Scientist: The target is a bacterial DUF302 domain-containing protein: MNWAELYQATTDKPLGEFVAALAKAGSRRGFVIHNEEKMEMAHTFGAHGVMVGEGFDLHMIQVCKPKKAAASLQKNPERAALMPKFITTFTRDGRTEVRMLRYRRPMIEALVDDTEFASSLDESFDAIVAMIEEAR

The starting binder is a nanobody: QLQLVESGGGLVQAGGSLRLSCTASGSISDAGWFRQGPGKEREFVAVIMSRDGRTYYVDSVKGRFTISRDNAKNTLYLQMNSLKSEDTAVYYCAAVPAGLDNGYQYWGKGTRVTVSS

Modelled complex:
């Protein structure tokens, strides 16, 4: 039974080019892509005094649709625990690996008793997969 | 060089159905369909993932289109039902080659689908 799944993809694009393409695809859909300094994990670990090996390159890119999220959270703040969405990237063998944990409707409904949210969040994940497939 | 050849496009009335085919000349990994409508940028339609066979669809076609593949024939399909005028586009088959490459590096020339209202 797949209550959740791990979306997996790869790209030959350097991370910066992938993020730019992702942002372009997202803007057409009202999504905002955040890949700020704190989301680059080598930088974040370094800021806490933890050094990582050379070639370590991992980002926790945040994806949000601000207008939809604000309206949704005003209706039901219990949705907040499942609202944050991340696209995790890391470099392996010269390629960018892409991962995203995706909840499915049965899990969303079980954790937040809110059928409208389950449908809405599932649609958002479909849109984000489309953005990644256009960018990769 | 890996080649992708689409077929099955044509003129169809709204509410109708078409089945697109894409035959690959060699081994492919993830494979999918993209489309470009008049005056629009090329957009993702559907993908079938080689790792686990999962399928993903753009929300505008979910429930109406079905992607599938026949690995023995190196052929990718898109069954398009309940067609709408908004589905009018050139449809492109795209594939991630098996082995060292991992992006959509191979594209067909496209097959035109026109949905009349």
């Amino acid at each position: 039974m797949n209550w959740a799944e791990l979306y997996q993809a790869t790209t030959d694009k350097p991370l910066g080019e992938f993020v730019a393409a992702l942002a372009k695809a997202g803007s057409r859909r009202g999504f905002v892509i955040h890949n700020e300094e704190k989301m680059e994990m080598a930088h974040t670990f370094g800021a806490h005094g933890v050094m990582v090996g050379e070639g370590f390159d991992l980002h926790m890119i945040q994806v949000c649709k601000p207008k939809k999220a604000a309206a949704s959270l005003q209706k039901n703040p219990e949705r907040a625990a499942l609202m944050p969405k991340f696209i995790t990237t890391f470099t392996r063998d010269g390629r960018t690996e892409v991962r995203m944990l995706r909840y499915r409707r049965p899990m969303i409904e079980a954790l937040v008793d809110d059928t409208e949210f389950a449908s809405s969040l599932d649609e958002s994940f479909d849109a984000i997969v489309a953005m990644i497939e256009e960018a990769r | 060089q890996l080649q992708l050849v689409e077929s099955g496009g044509g003129l169809v009335q709204a509410g109708g159905s078409l089945r697109l085919s894409c035959t690959a000349s060699g081994s492919i990994s993830d494979a999918g369909w993209f489309r470009q409508g008049p005056g629009k940028e090329r957009e993702f339609v559907a993908v079938i993932m080689s790792r686990d066979g999962r399928t993903y669809y753009v929300d505008s076609v979910k429930g109406r289109f079905t992607i599938s593949r026949d690995n023995a024939k190196n052929t990718l399909y898109l069954q398009m039902n309940s067609l709408k005028s908004e589905d009018t586009a050139v449809y492109y088959c795209a594939a991630v080659p098996a082995g060292l490459d991992n992006g959509y590096q191979y594209w067909g020339k496209g097959t035109r689908v026109t949905v009349s209202s």

Where do they meet?

Colleague: The site spans target helices, strands and loops. Numbering each chain sequentially, rather than by an antibody scheme, binder Phe34, Phe44 and Val47 rest against the helix around target Glu133. Binder Asp30, Glu41, Arg54 and Lys62 form salt bridges, and the loop around binder position 102 lies beside target Thr10, Asp12 and Arg95. All structures and binding effects here are computed, not measured.

Scientist: What does N102S do in the first round?

Colleague: Predicted affinity increases greatly, making this the baseline, our best design so far. Binder Asn102 lies against target Thr10, Thr11 and Arg95 and hydrogen-bonds to Asp12. Serine instead touches Asp12 and makes a backbone hydrogen bond to Thr10, while binder Asp101 gains one to Arg95. The smaller side chain may let the loop settle closer.

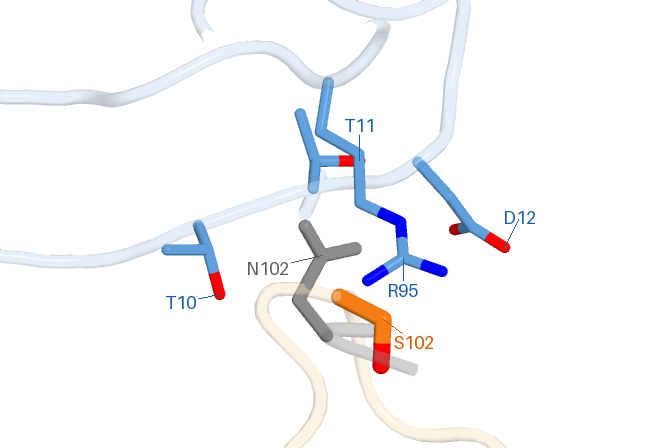
N102S beside target Thr10, Thr11, Asp12 and Arg95, with the old side chain gray, the new one orange and target residues blue. Each close-up shows one of several predicted models, with close polar atoms joined by dashes; the discussion ignores those that don't recur across predictions.

Scientist: And V96Y on that baseline?

Colleague: The predicted effect is strongly negative. Binder Val96 only grazes target Arg136, whereas tyrosine meets target Met51, Val52 and Gly53 in a different pose. The ring may not fit the original arrangement.

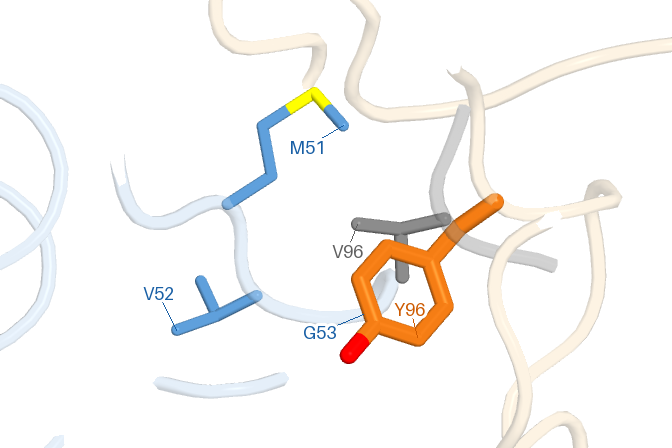
V96Y near target Met51, Val52 and Gly53, with the old binder laid onto the new pose.

Scientist: What about Y56F with D101E?

Colleague: Predicted affinity decreases sharply. Binder Tyr56 hydrogen-bonds to target Glu5 and rests on Tyr7 and Val129. Phenylalanine, lacking the hydroxyl, ends up by target His43, Gly46 and Ala47 as the binder relocates. Binder Glu101 keeps none of aspartate's contacts with target Thr10 and Arg95. Either change could be responsible.

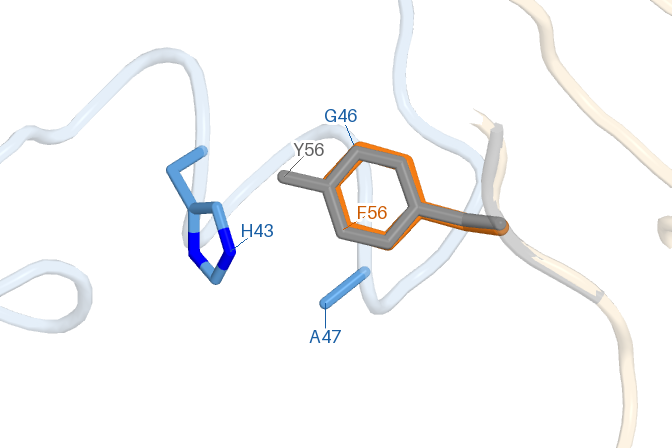
Y56F near target His43, Gly46 and Ala47, with the old binder overlaid on the new pose.

Scientist: How do L100V and D101G fare together?

Colleague: The predicted effect is positive, and both join the baseline. Binder Val100 packs against target Arg95, which leucine hardly reaches. Binder Gly101 gives up aspartate's packing but keeps the backbone hydrogen bond to Arg95, and removes a negative charge near target Glu97. Better packing or less repulsion could explain the gain.

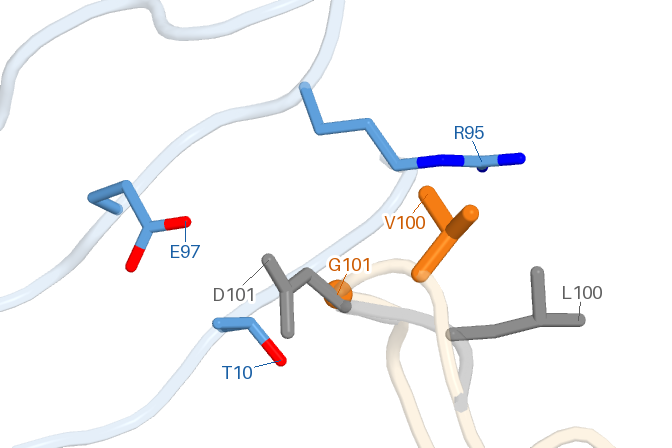
L100V and D101G with target Thr10, Arg95 and Glu97.

Scientist: What happens with R54Y and S102D?

Colleague: There is a large decrease in predicted affinity. In the baseline, binder Arg54 forms a salt bridge with target Glu5, and binder Ser102 a backbone hydrogen bond with target Thr10. The variant cannot be placed reliably, so its contacts offer no explanation.

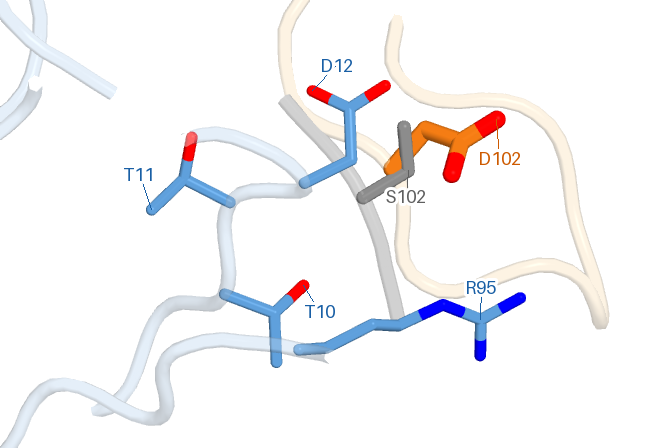
S102D with target Thr10, Thr11, Asp12 and Arg95.

Scientist: And D30N with V100L?

Colleague: Predicted affinity decreases steeply. Binder Asp30 pairs with target Arg136, but neutral asparagine sits on target Met51 and bonds to the Val52 backbone in another pose. Binder position 100 leaves target Arg95 and just brushes Gly55. This round cannot separate the two changes.

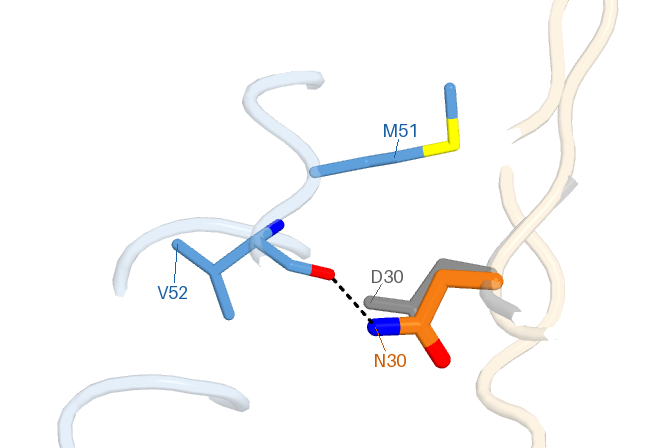
D30N near target Met51 and Val52, with the old binder superimposed on the new pose.

Scientist: Suppose we combine G101Q and S102R.

Colleague: The predicted effect is very negative. The pose shifts, and both backbone hydrogen bonds, to target Arg95 and Thr10, disappear. Binder Gln101 skims target Gly55 and Phe56, while binder Arg102 finds no stable partner. Binder Phe34 and Tyr56 also lose packing on target Glu134 and Glu5, respectively. The long side chains may crowd the loop.

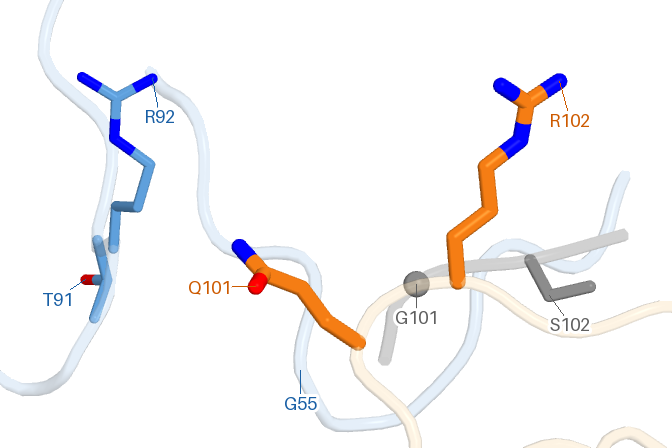
G101Q and S102R with target Gly55, Thr91 and Arg92, the old binder laid onto the new pose.

Scientist: What about V96Y with Y104D?

Colleague: Predicted affinity decreases greatly. Binder Tyr96 again lands on target Met51, Val52 and Gly53 in a different pose. Binder Tyr104 hydrogen-bonds to target Glu133 and lies against it and Arg136, whereas aspartate holds no lasting contact. V96Y is already damaging alone, so the share due to Y104D is unclear.

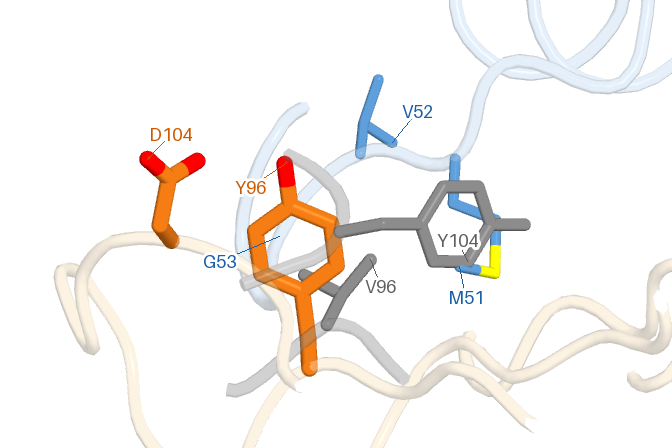
V96Y and Y104D with target Met51, Val52 and Gly53, the old binder overlaid on the new pose.

Scientist: What does D30N do alone?

Colleague: Its predicted effect is strongly negative. The salt bridge to target Arg136 goes, and the binder again moves to target Met51 and Val52. Asparagine is about the size of aspartate, which suggests that the charge helps hold the pose.

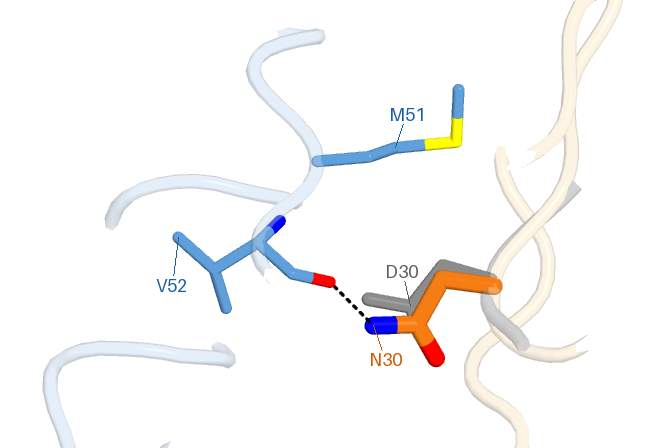
D30N beside target Met51 and Val52, with the old binder laid onto the new pose.

Scientist: And R54Y alone?

Colleague: Predicted affinity decreases sharply. Tyrosine still touches target Glu5 but cannot replace arginine's salt bridge, and binder Tyr104 loses its packing on target Glu133. Contact without the positive charge appears insufficient.

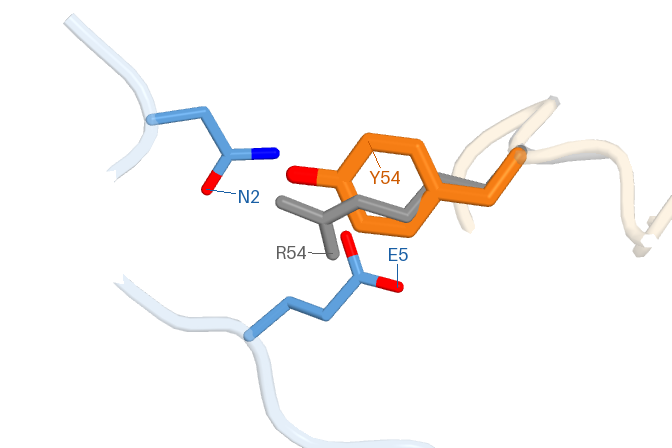
R54Y with target Asn2 and Glu5.

Scientist: How does V96T with S102D turn out?

Colleague: The predicted effect is large and negative. Threonine, like valine, only grazes target Arg136. Binder Asp102 gains a salt bridge with target Arg95 but sits near the like charge of target Asp12. The backbone hydrogen bonds of binder positions 101 and 102 switch from target Arg95 and Thr10 to Arg136. Repulsion and rearrangement may outweigh the new bridge, though V96T could contribute.

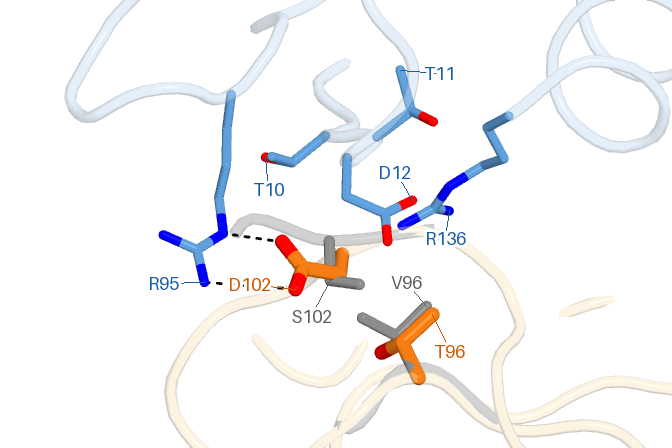
V96T and S102D with target Thr10, Thr11, Asp12, Arg95 and Arg136.

Scientist: What comes of M49Q?

Colleague: A steep decrease in predicted affinity. Binder Met49 lightly touches target Tyr7, Gln8, Glu133 and Arg136. Glutamine hydrogen-bonds to the Gln8 backbone, and binder Ser102 gains bonds to target Asp12 and Arg136. However, binder Gly101 loses its bond to target Arg95, and binder Arg54 and Tyr104 lose some packing. The new bonds seem to come at the expense of overall fit.

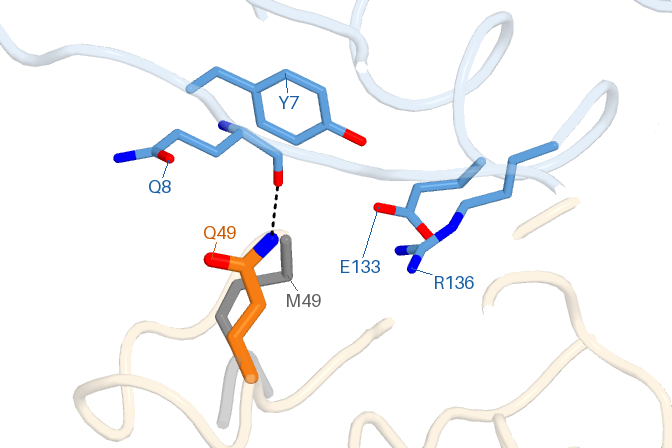
M49Q with target Tyr7, Gln8, Glu133 and Arg136.

Scientist: And Y104Q?

Colleague: The predicted effect is strongly negative. Tyrosine's contacts with target Glu133 and Arg136 vanish, and glutamine finds no steady partner in the altered pose. Glutamine can hydrogen-bond too, so the ring's reach and flat surface probably matter.

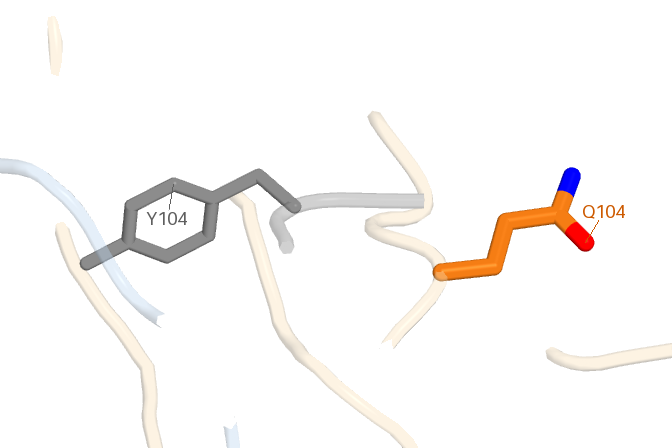
Y104Q, with the old binder superimposed on the new pose and no target residue close enough to draw.

Scientist: What does G103D do?

Colleague: Predicted affinity decreases. Binder Gly103 skims target Thr10, Thr11, Asp12 and Arg136. Aspartate hydrogen-bonds to Thr11 and the Asp12 backbone, but brings its charge close to Asp12's. Although binder Ser102 gains contacts, binder Val100 and Gly101 lose theirs with target Arg95, apparently a poor exchange.

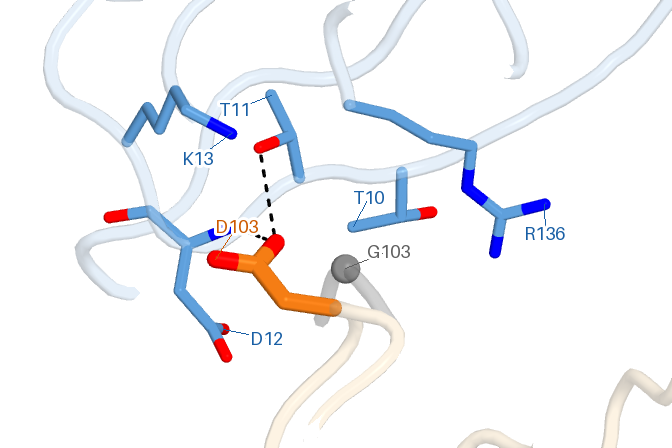
G103D with target Thr10, Thr11, Asp12, Lys13 and Arg136.

Scientist: And G101L?

Colleague: The predicted effect is negative. Leucine keeps the backbone hydrogen bond to target Arg95 and adds packing there and on target Thr10, but binder Val100 no longer rests on Arg95. Even an uncharged side chain here may compete with its neighbor.

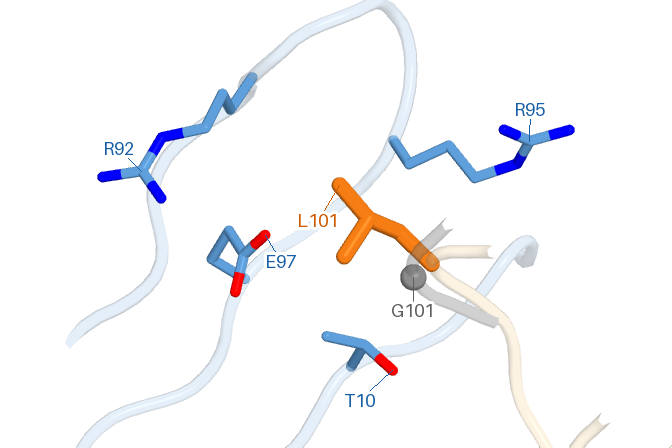
G101L with target Thr10, Arg92, Arg95 and Glu97.

Scientist: Which design ranks best overall?

Colleague: The one carrying L100V, D101G and N102S, with a confidently modelled interface and predicted affinity far above the start: QLQLVESGGGLVQAGGSLRLSCTASGSISDAGWFRQGPGKEREFVAVIMSRDGRTYYVDSVKGRFTISRDNAKNTLYLQMNSLKSEDTAVYYCAAVPAGVGSGYQYWGKGTRVTVSS

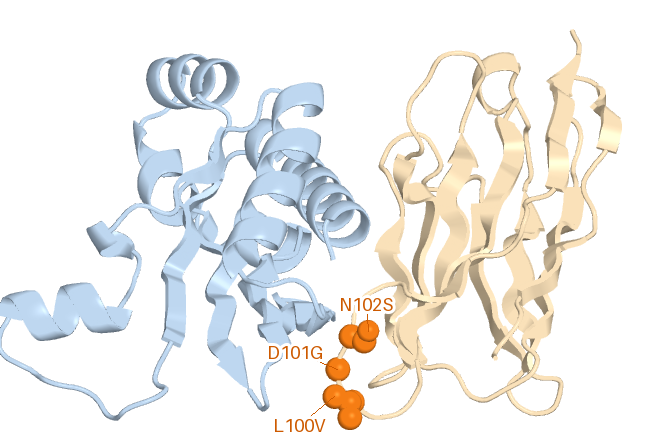
The final complex, with the target pale blue, the binder pale orange and side chains that differ from the start as orange spheres.

Scientist: So what does this target want from a binder?

Colleague: The predictions favor a compact binder loop, with Val100 against target Arg95, Gly101 and Ser102 making backbone hydrogen bonds to target Arg95 and Thr10, and glycine at 103. They also favor opposite charges, with binder Asp30 facing target Arg136 and binder Arg54 facing target Glu5, and an aromatic binder Tyr104 at target Glu133. Binder Phe34, Phe44 and Tyr56 supply further packing, though none is tested alone.

They disfavor bulk at binder position 101, acidic side chains near target Asp12, and losing either of those charge pairs. Binder Met49 and Val96 are also best kept, since even a residue that hardly touches the target can be costly to replace.